The target is an Asp23/Gls24 family envelope stress response protein from Corynebacterium.

Target sequence: MSTPRPSGLPNLPSYESAQALAEKILGIDGVAELRGGRFGEVALLYPRHKVIGLRLDDAQGHQTLEVNVAAYYGYSLTDLAQSIVAAVTDSGLCDAASIDVVVSDVVKLTQL

Starting minibinder sequence: GPNYSPEALTFFRLMGIEPSEVNGPHFRLSELSPDGLEVRFRTPDGVNVRYRMTKRKLRELLRQ

Computed backbone of the complex, before any changes:
Amino acid sequence: MSTPRPSGLPNLPSYESAQALAEKILGIDGVAELRGGRFGEVALLYPRHKVIGLRLDDAQGHQTLEVNVAAYYGYSLTDLAQSIVAAVTDSGLCDAASIDVVVSDVVKLTQL
Amino acid sequence: GPNYSPEALTFFRLMGIEPSEVNGPHFRLSELSPDGLEVRFRTPDGVNVRYRMTKRKLRELLRQ
Repeated sequence: MSTPRPSGLPNLPSYESAQALAEKILGIDGVAELRGGRFGEVALLYPRHKVIGLRLDDAQGHQTLEVNVAAYYGYSLTDLAQSIVAAVTDSGLCDAASIDVVVSDVVKLTQL
Repeated sequence: GPNYSPEALTFFRLMGIEPSEVNGPHFRLSELSPDGLEVRFRTPDGVNVRYRMTKRKLRELLRQ
């Protein structure tokens, strides 16, 4: 289906693959929400769709996937990061060498 | 050991790491301009991860 790209640039994943990754991340215990950043800048952009909370960045020849989440209070952020990394690695969307996990908010579950 | 700020100590608690583990073989703390903290670490599978939070958010959590 897709052809290989020239070296040095990441392939943008299909919308369906990116959406599946986002859904998997949202299913991780302790993830409250995927977040798009202060200005909506954290998203994968497609012609008629976007996937909020994931961004590919290529700085100085190094490729990173940013995953931006709000986390529930009371969860180990280290365990959360390891779970997110496993989800990304399983998806095949990013070279496993560079993942940038951002916790932009920590929220409490609403109580009655 | 080093004197970490209250924001850094909060970040370590949220991450589930002890201050003594920071800047050892597994975790590196750095400051991000203008108002962020970053902890870098490597998973057992060899994946590099950069975990970030703003000091503003950490201060909010301290006050709760």

Every structure and outcome here comes from computational prediction, not from measurement at the bench.

The first mutant, M53V, performs about the same as the starting design in silico. Met53, on the binder's third strand, rests against target Val103, whereas the shorter valine only grazes target Ser104 and Val106. Binder Val49 and Leu61 gain packing on target Ala81 and Tyr73, while binder Arg52 loses its salt bridge to target Asp100, so gains and losses may cancel. The starting sequence remains the working design.

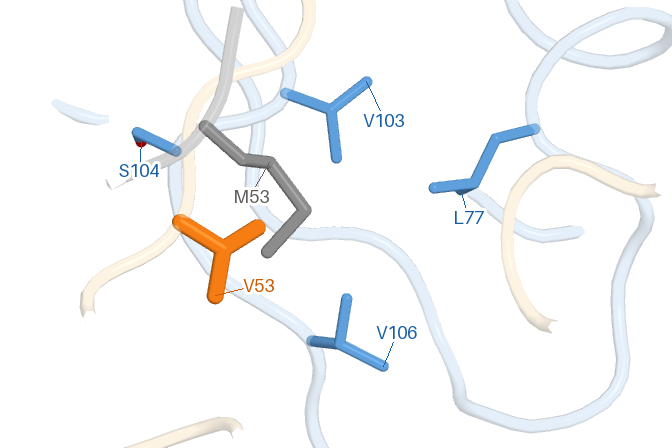
M53V, with the old side chain in gray, the new one in orange, and target Leu77, Val103, Ser104 and Val106 in blue. In every panel, a dashed line is a polar contact in that particular model; some don't hold up in repeat predictions, and the text doesn't count them.

R50E underperforms the working design and is dropped. Binder Arg50, also on strand 3, lies against target Asp100 and forms a backbone hydrogen bond with target Val101. The mutant cannot be placed reliably on the target, but repulsion between the new glutamate and Asp100 is a plausible cause.

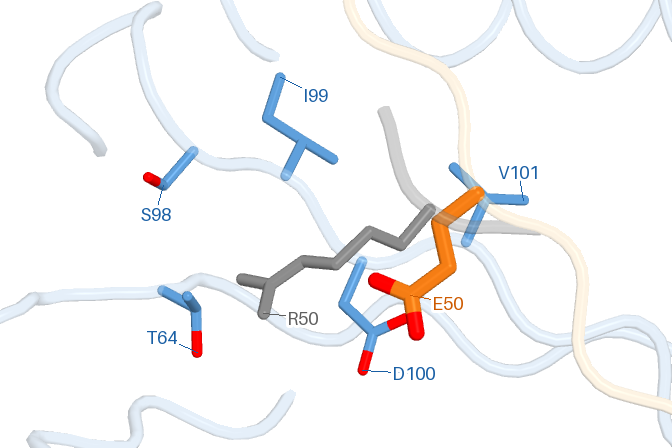
R50E laid onto the earlier pose, near target Ile99, Asp100 and Val101.

K57Y also underperforms in silico. Lys57, on the binder's second helix, packs against target Asp105 and forms a salt bridge with it. Tyrosine is bulkier and cannot supply that charge pairing, which may explain the decline, although the mutant's own contacts are uncertain. Lysine stays.

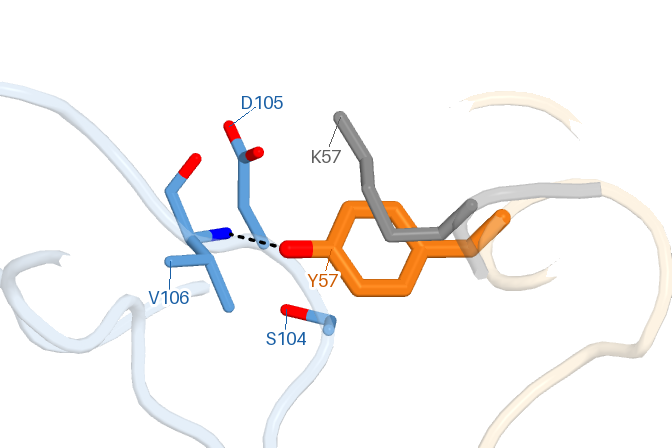
K57Y beside target Ser104, Asp105 and Val106.

With V47F, performance is essentially unchanged, and valine is retained. Binder Val47, on strand 3, sits in a nonpolar patch formed by target Val85, Ala96 and Ile99. Phenylalanine keeps only the Val85 contact, suggesting that the site tolerates a ring but gains nothing from its bulk.

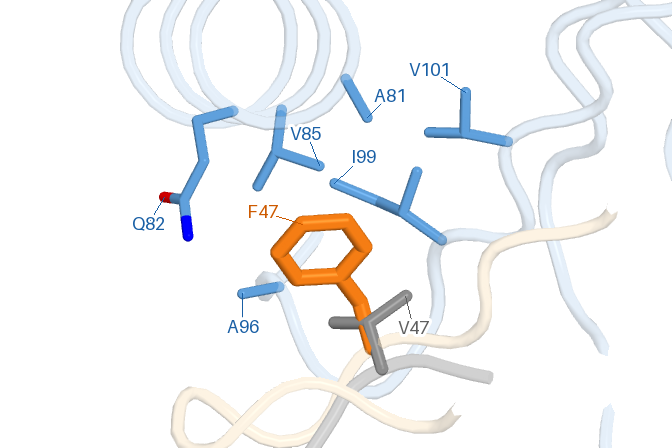
V47F near target Val85, Ala96 and Ile99, with the old binder laid onto the new pose.

The double mutant L14I+V47L underperforms and is set aside. In the working design, Leu14 on helix 1 packs against target Tyr73 and Leu77 and hydrogen-bonds to the Leu77 backbone, while binder Val47 occupies the Val85 patch. Both substitutions preserve hydrophobicity, so shape may be the problem. No dependable pose emerges, and neither can be blamed alone.

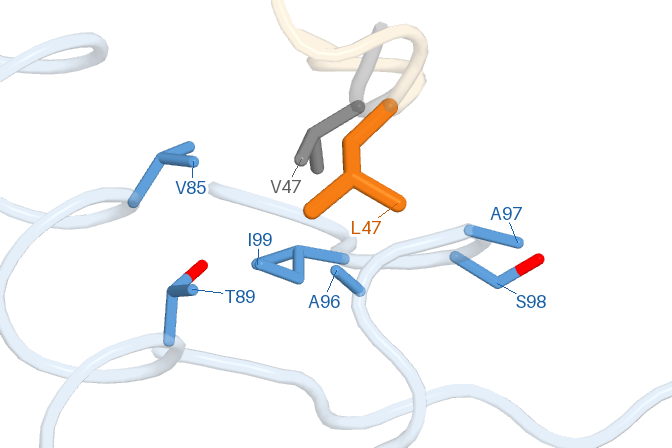
V47L laid onto the earlier pose, among target Val85, Ala96 and Ile99.

L14H underperforms as well, so leucine is kept. Histidine brings a polar ring to the position where binder Leu14 meets target Tyr73 and Leu77. The mutant's placement is unresolved, but the result fits a site that prefers both the shape and the nonpolar surface of leucine.

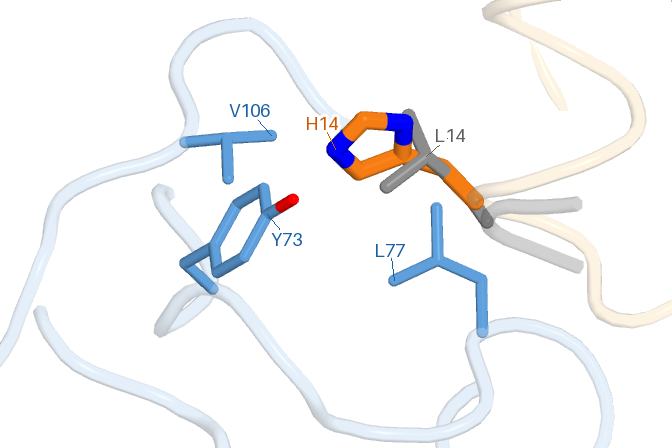
L14H with target Tyr73, Leu77 and Val106.

V47E underperforms the working design and is discarded. The substitution puts a carboxylate where binder Val47 contacts target Val85, Ala96 and Ile99. There is no trustworthy pose to inspect, but since the larger phenylalanine is tolerated, the cost of burying a charge is a likelier reason than size.

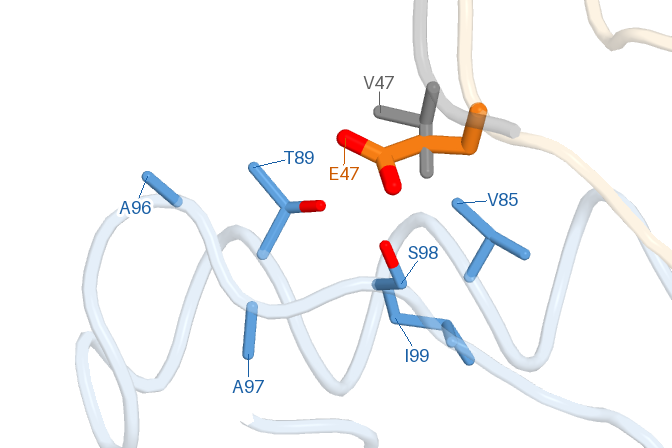
V47E near target Val85, Thr89, Ala96 and Ile99.

V49L comes out level with the working design and is not adopted. Binder Val49, on strand 3, touches target Val101, and leucine also reaches target Ala81. That gain may be offset nearby, as binder Tyr51 loses its hydrogen bond to the target's Leu77 backbone and binder Lys57 stops packing against target Asp105.

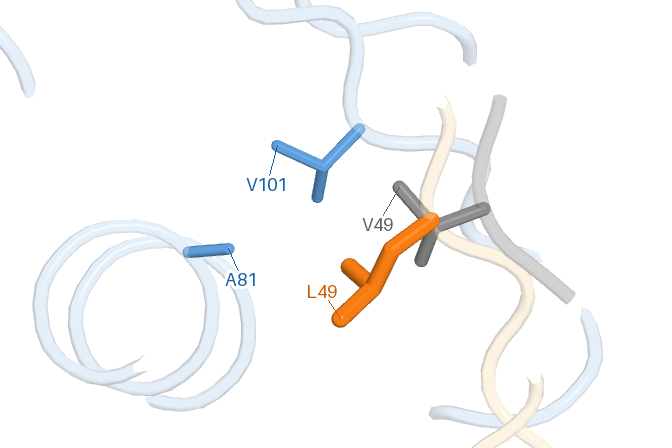
V49L beside target Ala81 and Val101, with the old binder laid onto the new pose.

N48R outperforms the working design in silico and takes its place. Binder Asn48, on strand 3, only brushes target Ala96, Ala97 and Ile99. With arginine the pose shifts: residue 48 forms a backbone hydrogen bond with target Val101, binder Arg50 adds one with target Val103, and binder Val49 reaches target Ala81. Target Asp100 loses its packing with binder Arg50 and its salt bridge with binder Arg52. Because the new hydrogen bonds involve main-chain atoms, arginine probably helps by favoring a pose with more extensive strand pairing.

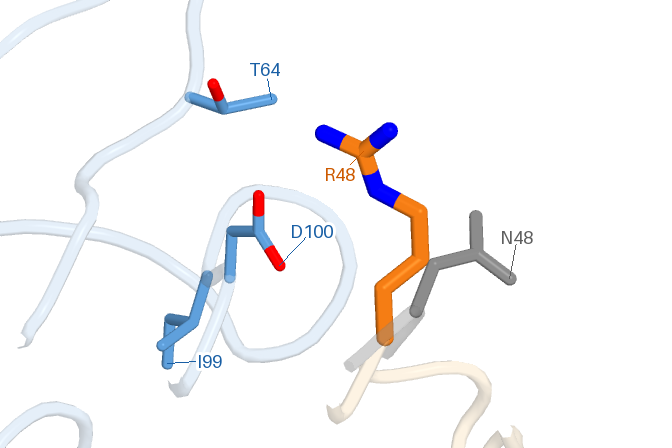
N48R near target Thr64, Ile99 and Asp100, with the old binder laid onto the new pose.

V47A+R52I outperforms the N48R design by a wide margin, and both substitutions enter the working design. Binder Ala47 keeps contact with target Val85 but lets go of Ala96 and Ile99. Further along strand 3, Ile52 preserves the backbone hydrogen bond to target Val103 without arginine's packing on Val102. Binder Thr43 now meets target Gln82, and binder Arg50 loses a salt bridge to target Asp100. These contacts do not readily explain so large a gain. Isoleucine's preference for strands may help, but the two effects cannot be separated.

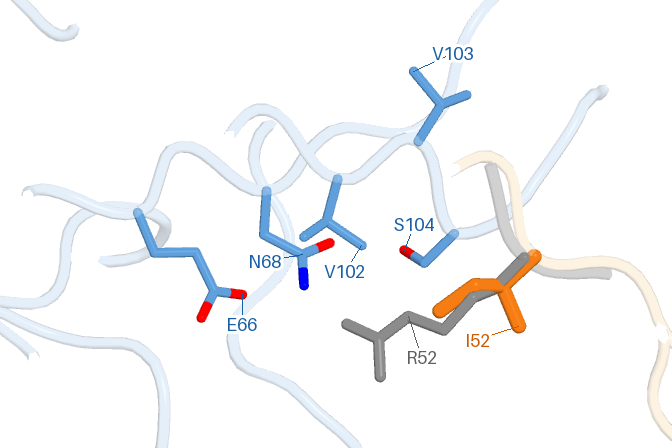
R52I with target Glu66, Asn68, Val102, Val103 and Ser104.

R50L underperforms badly and is rejected. Binder Leu50 makes the same backbone hydrogen bonds to target Val101 and Val103 as arginine does. Elsewhere, binder Met53 and Gln64 lose packing on target Asp105 and Lys108, while binder Ala47 and Leu61 gain it on target Ile99 and Tyr73. This exchange gives no clear explanation. A positive charge near target Asp100 may matter even without a steady salt bridge.

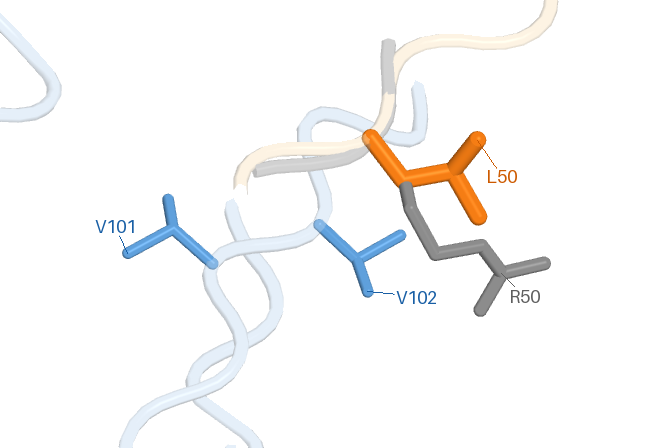
R50L across from target Val101 and Val102.

K57R makes no appreciable difference in silico, and the working design keeps lysine. Either binder residue forms a salt bridge with target Asp105 and a hydrogen bond to the backbone of target Val106, although some contacts along strand 3 rearrange. Taken with K57Y, this suggests that positive charge matters more here than which side chain carries it.

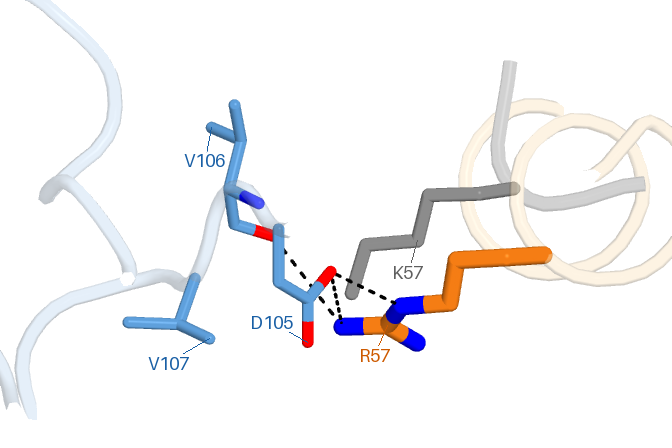
K57R alongside target Asp105, Val106 and Val107.

F27S strongly underperforms the working design. Phe27, on the binder's first strand, leans on target Thr78, whereas serine makes no lasting contact with the target. Binder Thr43 also parts from target Gln82, and new packing of binder Leu61 on target Val106 and Lys108 does not compensate. The ring may both cover Thr78 and support the binder's own fold. Phenylalanine is retained.

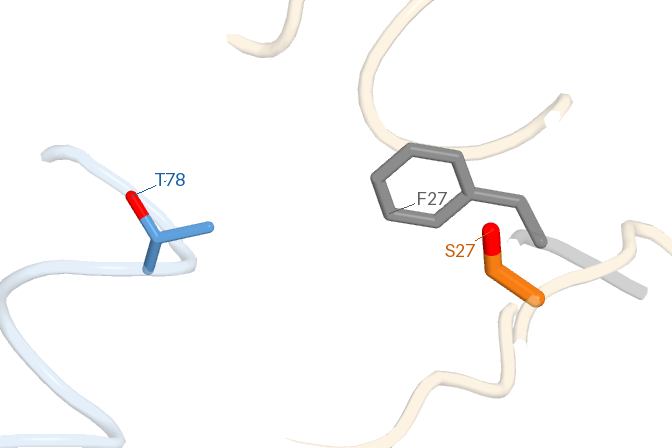
F27S next to target Thr78.

D45E+R50M also underperforms by a large margin, and neither substitution is kept. Asp45, in a binder loop, packs against target Ala96, while the longer glutamate only skims Ala96 and Ala97. Binder Met50 retains the backbone bonds to target Val101 and Val103, but binder Gln64 loses a hydrogen bond to target Lys108. Either substitution could be responsible, though R50L makes the loss of arginine a reasonable suspect.

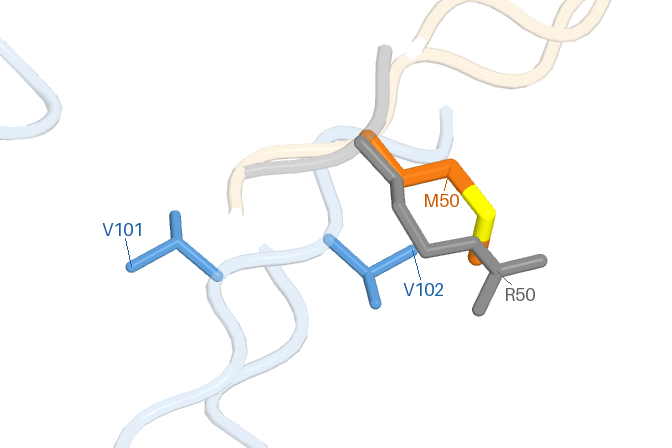
R50M with target Val101 and Val102.

A47I+R48A underperforms sharply, leaving the working design as it is. Binder Ile47 covers target Val85, Ala96 and Ile99, more of the patch than alanine does. However, binder Arg48 forms backbone hydrogen bonds with target Ile99 and Val101 and a salt bridge with target Asp100, and Ala48 hardly reaches that strand. Losing this anchor is the likelier cause, although the pair does not isolate it.

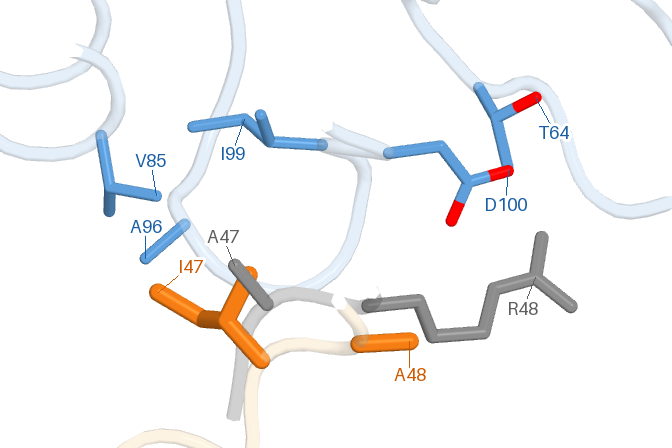
A47I+R48A among target Val85, Ala96, Ile99 and Asp100.

F41E outperforms the working design in silico and is carried forward. Phe41, on binder strand 2, packs against target Thr78 and Ala81, while glutamate makes only glancing contact with Thr78. Binder Leu14 gains packing and a backbone hydrogen bond with target Leu77, and the backbone of binder Met15 bonds to target Ser76. Binder Thr43 loses contact with target Gln82, and binder Tyr51 loses its hydrogen bond to Leu77. Removing the ring may let helix 1 settle against the target, since glutamate shows no strong interaction of its own.

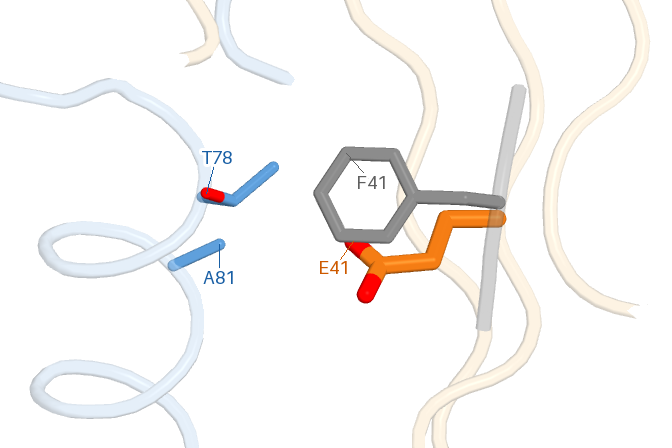
F41E beside target Thr78 and Ala81.

R50P greatly underperforms the new working design and is dropped. Binder Pro50 touches target Val102 and keeps the backbone bond to Val103, but the bond to Val101 disappears, consistent with proline having no amide hydrogen to donate. Binder Leu61 also comes away from target Val106 and Lys108. Interrupted strand pairing probably adds to the cost of losing arginine.

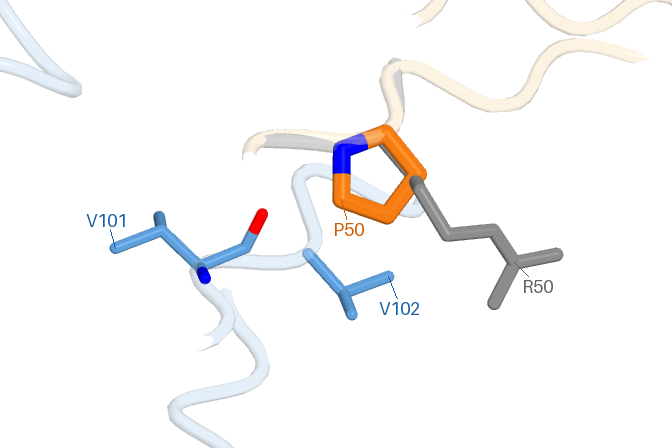
R50P opposite target Val101 and Val102.

The best design of the series is F41E+V47A+N48R+R52I, which far outperforms the start in silico and has a confidently predicted interface.

Final sequence: GPNYSPEALTFFRLMGIEPSEVNGPHFRLSELSPDGLEVRERTPDGARVRYIMTKRKLRELLRQ

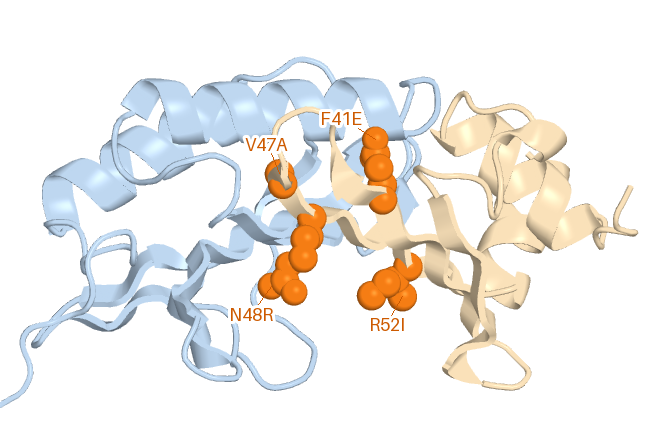
The whole final complex, with the target in pale blue, the binder in pale orange and the side chains that differ from the start as orange spheres.

The predictions favor a binder that pairs a strand with the target's Ile99 to Val103 segment, using the backbones of binder residues 48, 50 and 52. Arginine is favored at 48, where it forms a salt bridge with target Asp100, and at 50, where every mutant lacking it underperforms, even with the backbone bonds intact. Between these positions, binder Val49 and Tyr51 lay nonpolar surface over target Leu77, Ala81, Val101 and Val103. Alanine at binder position 47 and isoleucine at 52 do well together, while extra bulk at 47 or 49 brings no predicted benefit.

On the flanks, the modelled interface relies on hydrophobic binder residues Leu14, Met15 and Phe27 around target Tyr73, Leu77 and Thr78. Nearby, binder position 41 does better with glutamate than with phenylalanine, so a direct contact is not always worth keeping. Target Asp105 is best met by lysine or arginine at binder position 57, with binder Met53 and Leu61 packing around target Val106.

The computed results argue against an acidic side chain at binder position 47 or 50, proline at 50 in the pairing strand, a polar replacement for Leu14 or Phe27, and loss of the positive charge at 48, 50 or 57.